Q: How does a small binder cover a patch of mostly greasy side chains, spread over helices, a strand and loops, with lysines and arginines among them? That is the problem posed by this site on bacterial excinuclease ABC subunit C. The binder is a nanobody, numbered sequentially along its chain.

Target: MITQMQEKQIRSGSIAGWWVYLLRLKDNSLYCGITNDPERRLKQHNQGTASRYTRTRLPAQMVFKAPCPDRPAALKLEKQIKGLKKIQKEIMVKSGRLPTFLSEAK

Starting nanobody: QVQLQESGGGLVQAGGSLRLSCAASGNISSILSMGWYRQAPGKEREFVAAIYFLGLTLYADSVKGRFTISRDNAKNTVYLQMNSLKPEDTAVYYCASNMGEYWGQGTQVTVSS

Backbone model:
């Protein structure tokens, strides 16, 4: 019954090593970063030890995260997210849906 | 819950091509990325390619220039075009959403020399 255990392992096994995340800060702004451990990173932010920008705007809440296979991938996705207009980031946080302009280029 | 269904695997000669498809259904609004992973006998599962909601495509170094990932949003389907196939590409190919939140059952690709 190796196949059933292998299927169970595949379904339960995440292979993401990195994440891009957004924090909602006290002043209602959004902060974008990357990490290999979202829970630890959120704690670091809320302890005031992660970023000069966020430590004056605590508490922070993680409101979005997207898994990536490695750090280079997370950096590329972070760059794309940082390039979004404010309204696009807010739609992304609220719904998790892609902005419509990304559905296709014709 | 998201369901993923792969198709397009098979036997092909080295240097040949195959196109894999993965159709997504269920709670598709939760999908931020879709991708392909592969596992050869006796080896660990490895990343092949992914496409993200903002259009970013990612490839493992071993497949860059040979494989192309694309998406048809109207069909909620992702494709992997595999060209210049090598015996080393022989594996079960798995579709995954969000880097392994949900997995397909896999499709066998066998590349003969």

A: Every structure and binding effect here is predicted by computer, and none is a laboratory measurement. Each mutant carries swaps in the nanobody and is compared with the template, the best design so far.

Q: What happens with Leu32 to His and Leu58 to Thr?

A: The mutant ranks lower, so the template stays. His32 leaves the target's Phe64 and Ala66 for Leu98, while Thr58 keeps the target's Ala73 but loses Pro69. The nanobody shifts, and its Tyr52 loses a hydrogen bond to the target's Pro67 backbone. More polar side chains may suit these greasy spots poorly.

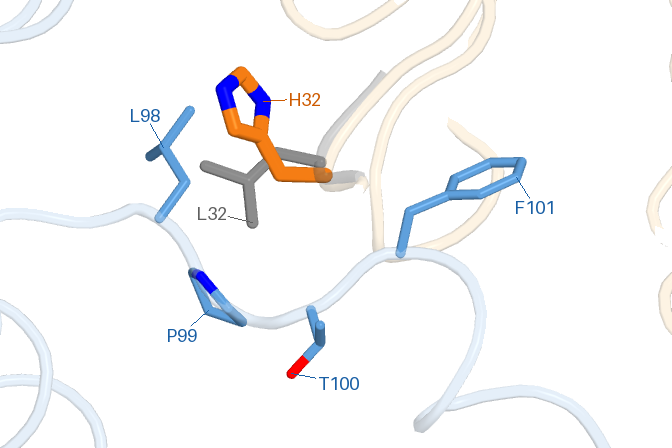
Leu32 to His near target Leu98 and Phe101, with the old binder laid onto the new pose, the old side chain gray, the new orange and the target blue. These views use one predicted model apiece and draw its polar contacts as dashes; some don't hold up in repeat predictions, and the text doesn't count them.

Q: Ser29 to Thr and Leu32 to Ile?

A: This is a predicted gain, and it becomes the template. In CDR1, Ile32 stays against the target's Phe64 and Ala66, preserving the hydrocarbon contact that histidine lost. Ser29 lay against the target's Arg97, whereas Thr29 only grazes Arg97 and Leu98. The contacts don't explain the gain.

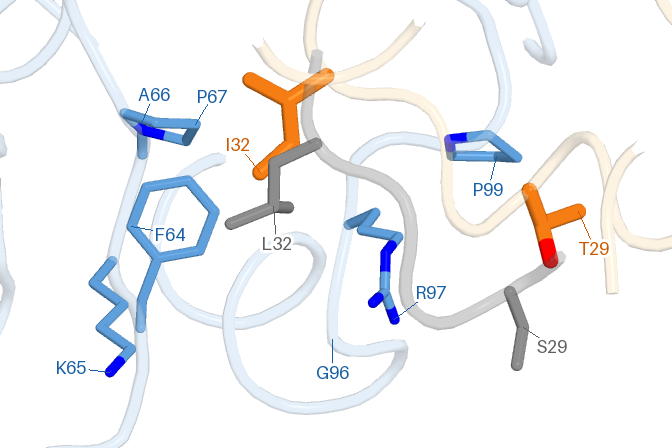
Leu32 to Ile and Ser29 to Thr, with target Phe64, Ala66 and Arg97.

Q: Ile51 to Val and Tyr52 to Phe?

A: The pair is predicted to be very harmful, and no reliable pose emerges. Ile51 had no lasting target contact, but Tyr52, in CDR2, bonded to the target's Pro67 backbone and rested on Cys68 and Leu77. Phenylalanine keeps the ring without the hydroxyl, so the missing hydrogen bond is a plausible cause.

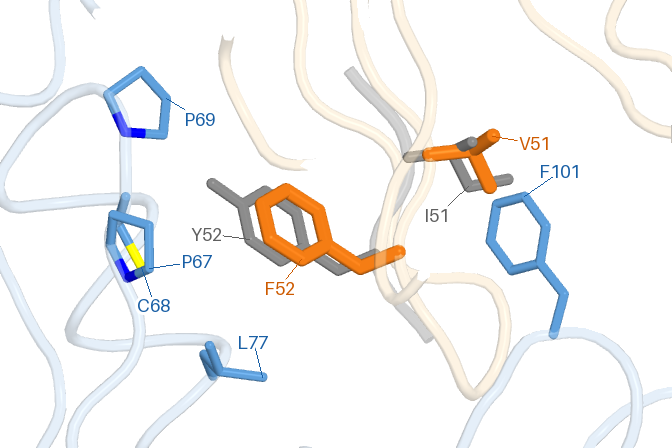
Tyr52 to Phe and Ile51 to Val, with target Pro67, Cys68 and Leu77.

Q: Ser30 to Asn, Ile31 to Phe and Tyr52 to Phe?

A: By the model, this mutant is far less likely to bind. Ser30 touched the target's Arg97 and Ile31 its Phe101, but the new residues cannot be placed with confidence. The swap shared with the previous mutant again points to Tyr52's hydroxyl.

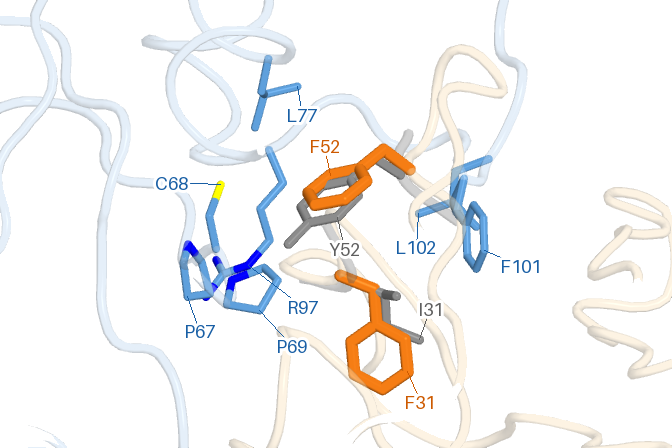
Tyr52 to Phe and Ile31 to Phe, laid onto the earlier pose, with target Pro67, Leu77 and Phe101.

Q: Tyr52 to Met, Phe53 to Ile and Leu58 to Asn?

A: It ranks far lower, with no trustworthy pose. Besides Tyr52, it removes the Phe53 ring from among the target's Phe64, Ile81, Met92 and Leu98, and puts an amide where Leu58 met the target's Pro69 and Ala73. Any of these could contribute.

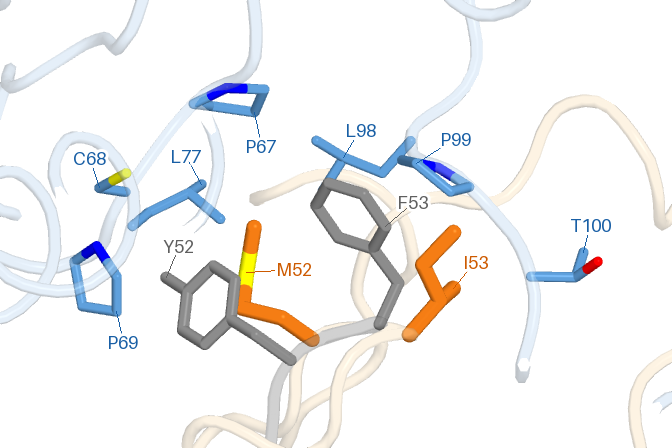
Phe53 to Ile and Tyr52 to Met, with target Pro67, Leu77 and Leu98.

Q: Ile31 to Asp, Tyr52 to Ile and Met99 to Thr?

A: A large predicted loss follows, and the pose is uncertain. Aspartate brings charge where Ile31 met the target's Phe101, and isoleucine cannot supply Tyr52's hydrogen bond. In CDR3, threonine has less reach than Met99, which spanned the target's Ala16, Pro67, Cys68 and Pro69.

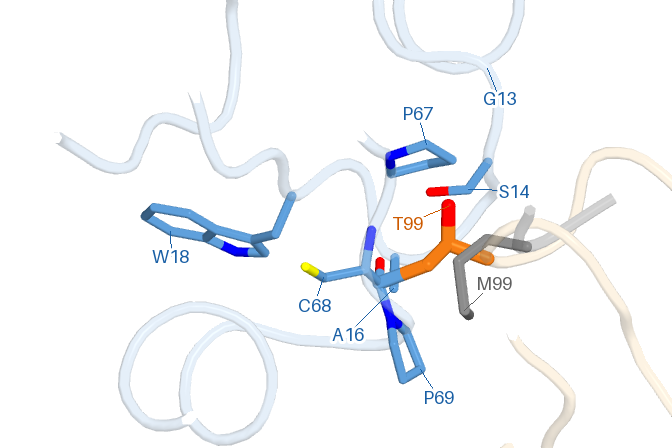
Met99 to Thr, with target Ala16, Pro67, Cys68 and Pro69.

Q: Ser30 to Asn, Ile31 to Phe and Leu58 to Val?

A: This mutant ranks higher and takes over as the template. Asn30 and Phe31 only brush the target around Leu98, replacing firmer contacts with Arg97 and Phe101. Val58 keeps the target's Ala73, and in the shifted pose the framework's Phe47 picks up Pro69, which Leu58 used to cover. No single swap earns the credit, but both CDR1 swaps also appeared alongside Phe52, which strengthens the suspicion that Phe52 caused that loss.

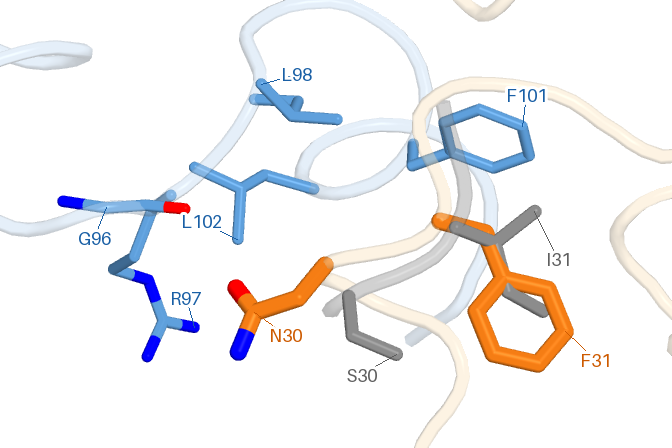
Ile31 to Phe and Ser30 to Asn, with target Arg97, Leu98 and Phe101.

Q: Leu54 to Tyr and Val58 to Met?

A: The model makes binding much less likely, so the template stands. The nanobody adopts a different pose. Leu54 sat against the target's Gln80, Ile81 and Leu84; Tyr54 keeps Leu84 but moves to Gln88, Pro99 and Glu104, bonding to the last through backbone. Met58 trades the target's Ala73 for Lys76 and Lys79. These longer side chains may not fit the original arrangement.

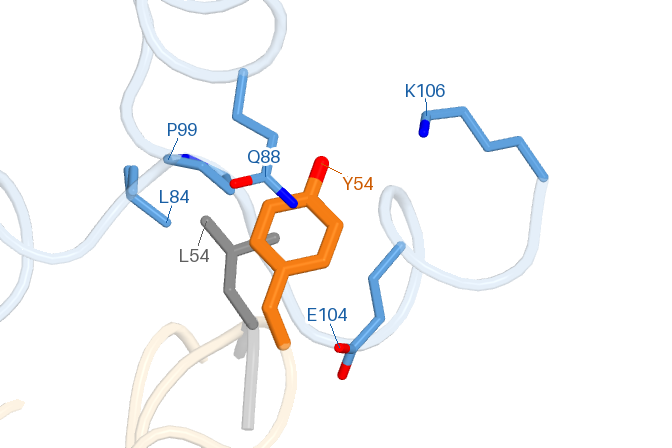
Leu54 to Tyr, with the old binder laid onto the new pose, near target Leu84, Gln88, Pro99 and Glu104.

Q: Leu56 to Val and Val58 to Ile?

A: It ranks much lower. Val56 retains the target's Lys76 and Leu77 and adds Gln80, while Ile58 adds Lys76 to Ala73. The pose shifts, and the nanobody's Thr57 gains a backbone hydrogen bond to the target's Lys76. The contacts don't account for the loss, a reminder that touching more need not mean fitting better.

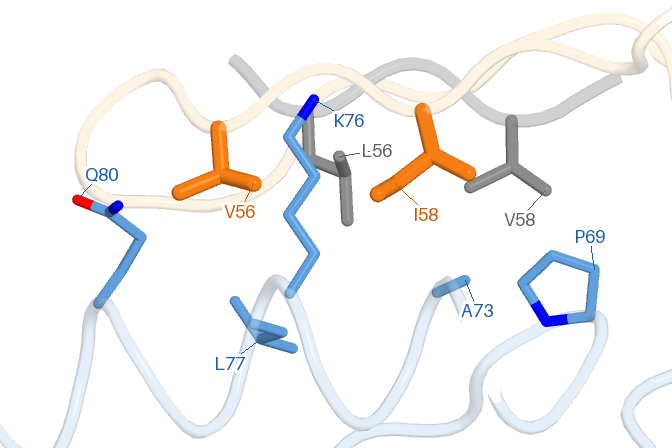
Leu56 to Val and Val58 to Ile, with target Ala73, Lys76, Leu77 and Gln80.

Q: Ile28 to Gly and Tyr52 to Gln?

A: These are predicted to be strongly harmful, leaving no dependable pose. Ile28 had no steady hold on the target, though glycine could loosen CDR1. Glutamine can form hydrogen bonds, but probably cannot match tyrosine's reach and flat surface against the target's Cys68 and Leu77.

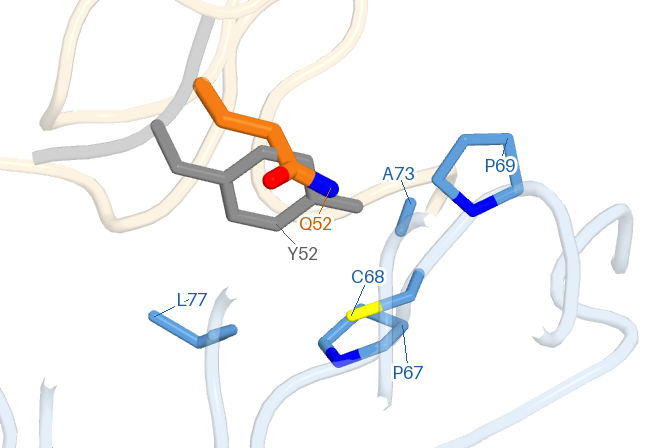
Tyr52 to Gln, with target Pro67, Cys68 and Leu77.

Q: Met34 to Ile and Thr57 to Lys?

A: Together they are predicted to be helpful, and both are carried into the template. Neither position touches the target steadily, before or after. The pose shifts, bringing the nanobody's Thr29 against the target's Thr100, and its Arg45 near the target's like-charged Arg11. The benefit may be indirect, through how the loops are held.

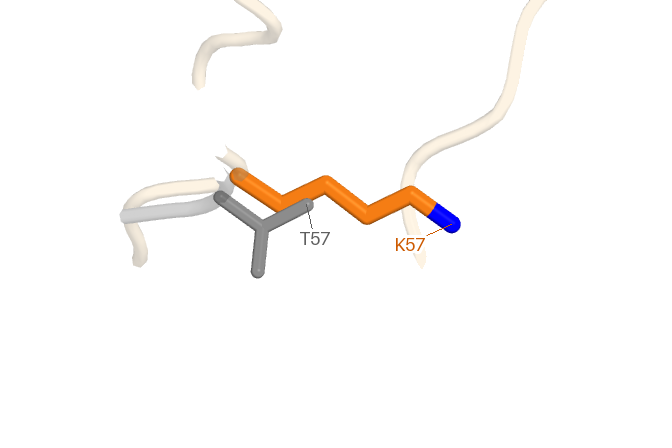
Thr57 to Lys, with no target residue close enough to draw.

Q: Tyr52 to Ile and Phe53 to Arg?

A: The predicted loss is large, and no convincing pose remains. Tyr52's hydrogen bond cannot form, and a charge replaces the ring nestled among the target's Phe64, Ile81, Met92, Leu98 and Pro99. Burying arginine there would probably be costly.

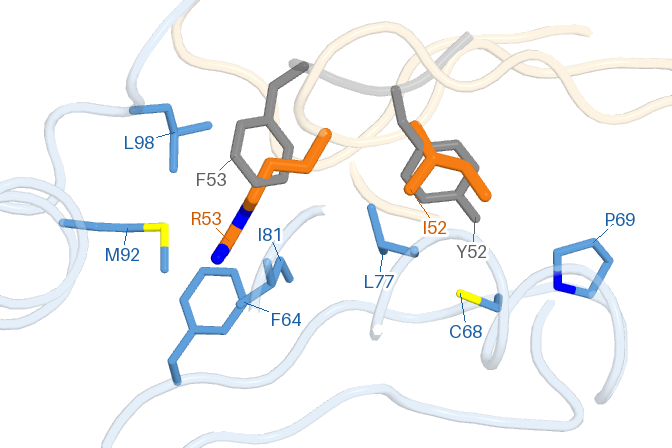
Phe53 to Arg and Tyr52 to Ile, laid onto the earlier pose, with target Phe64, Leu77, Ile81 and Met92.

Q: Leu56 to Ile and Met99 to Ala?

A: This mutant ranks far below the template. Ile56 keeps the target's Leu77 but exchanges Lys76 for Gln80. Ala99 keeps the target's Pro67 and Pro69, loses Ile15, and gains Ala16, Cys68 and a backbone hydrogen bond to Ser14. As the nanobody shifts, its Ile32 leaves the target's Phe64 and its Phe53 leaves Ile81, so the new contacts may cost it hydrophobic packing elsewhere.

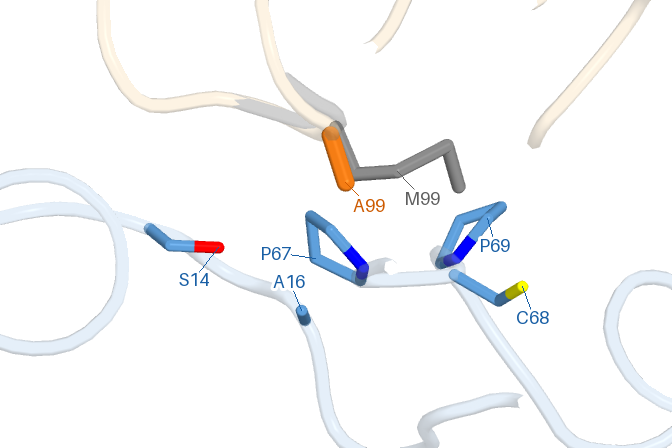
Met99 to Ala, with the old binder laid onto the new pose, near target Ser14, Ala16 and Pro67.

Q: Tyr52 to Val, Leu54 to Ser and Leu56 to Trp?

A: Binding becomes far less likely by the model, which cannot settle on a pose. Valine lacks Tyr52's ring and hydroxyl, serine offers little to the target's Ile81 and Leu84, and tryptophan may crowd the place where Leu56 met the target's Lys76 and Leu77.

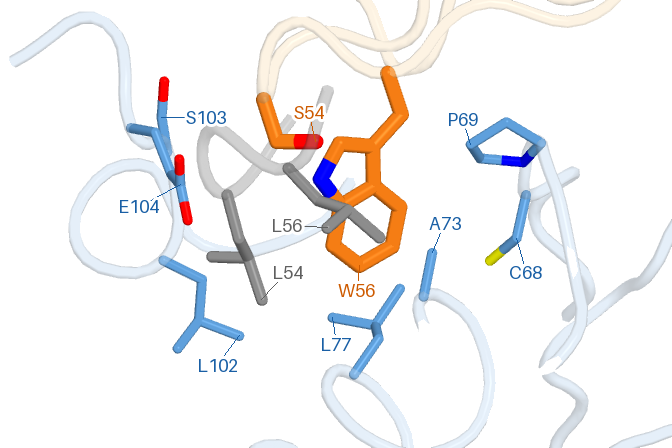
Leu54 to Ser and Leu56 to Trp, with target Ala73, Leu77 and Leu102.

Q: Tyr52 to Met and Gly55 to Asn?

A: The result is a large predicted loss. In a shifted pose, Met52 lies against the target's Pro69 and Leu77, without the Pro67 hydrogen bond or the Cys68 contact. Gly55 skimmed the target's Phe101, while Asn55 has no steady partner. Greasy contact alone seems insufficient at position 52, though Asn55 may contribute.

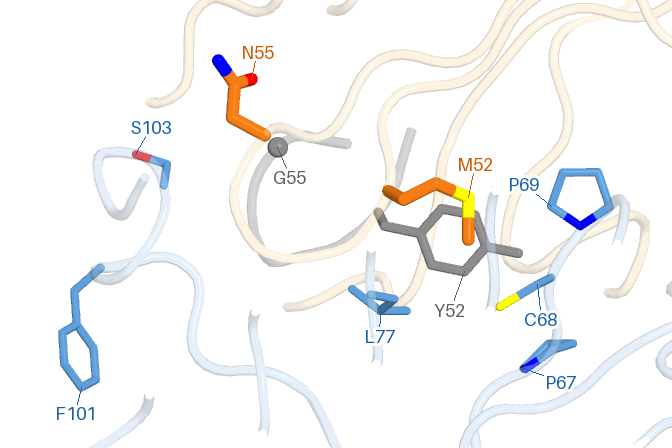
Tyr52 to Met and Gly55 to Asn, with target Pro67, Pro69, Leu77 and Phe101.

Q: Tyr52 to Met, Phe53 to Leu and Asn98 to Asp?

A: It ranks much lower and has no credible pose. Both CDR2 rings go, along with the hydroxyl, and a charge appears where Asn98 lightly touched the target's Pro67. Their effects cannot be separated.

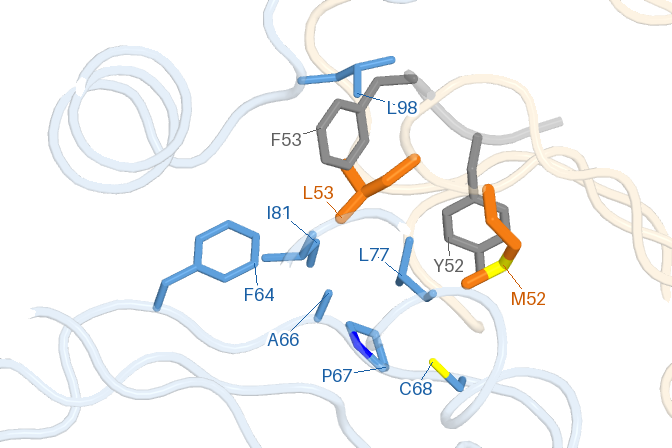
Phe53 to Leu and Tyr52 to Met, with target Phe64, Pro67, Leu77 and Ile81.

Q: Which design is best overall?

A: The template carrying Thr29, Asn30, Phe31, Ile32, Ile34, Lys57 and Val58 ranks far above the start, with a confidently predicted interface.

Final nanobody: QVQLQESGGGLVQAGGSLRLSCAASGNITNFISIGWYRQAPGKEREFVAAIYFLGLKVYADSVKGRFTISRDNAKNTVYLQMNSLKPEDTAVYYCASNMGEYWGQGTQVTVSS

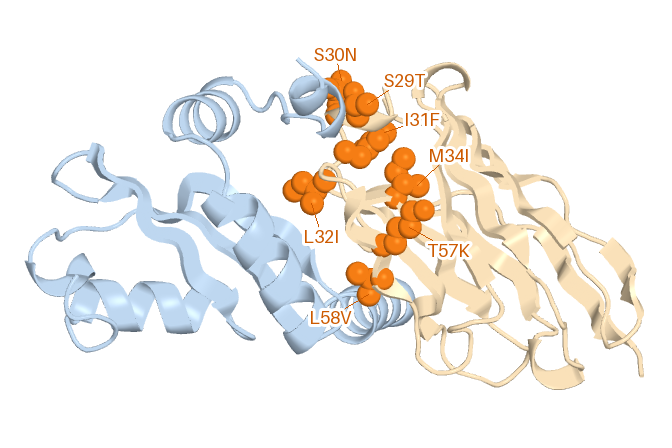
The final complex, with the target pale blue, the binder pale orange and the changed side chains as orange spheres.

Q: What does this target want from a binder?

A: The predictions favor a hydrophobic CDR2 with one well-placed hydrogen bond, from Tyr52 to the target's Pro67 backbone. Every mutant lacking that tyrosine ranks far lower, though it is never swapped alone. The favored design sets Phe53 among the target's Phe64, Ile81 and Met92, Leu54 and Leu56 along the helix around Leu77 and Ile81, and a compact Val58 on Ala73. Its Ile32 covers the target's Phe64 and Ala66, Met99 spans Ile15 and Pro67, and framework Tyr37, Phe47 and Trp103 add hydrophobic contact.

With the caution that swaps come in groups, the predictions argue against replacing Tyr52, putting polar or charged groups at 32 or 53, enlarging 54 or 58, using valine or isoleucine at 56, and shortening Met99. They leave more room at the edge of CDR1 and at positions that don't touch the target.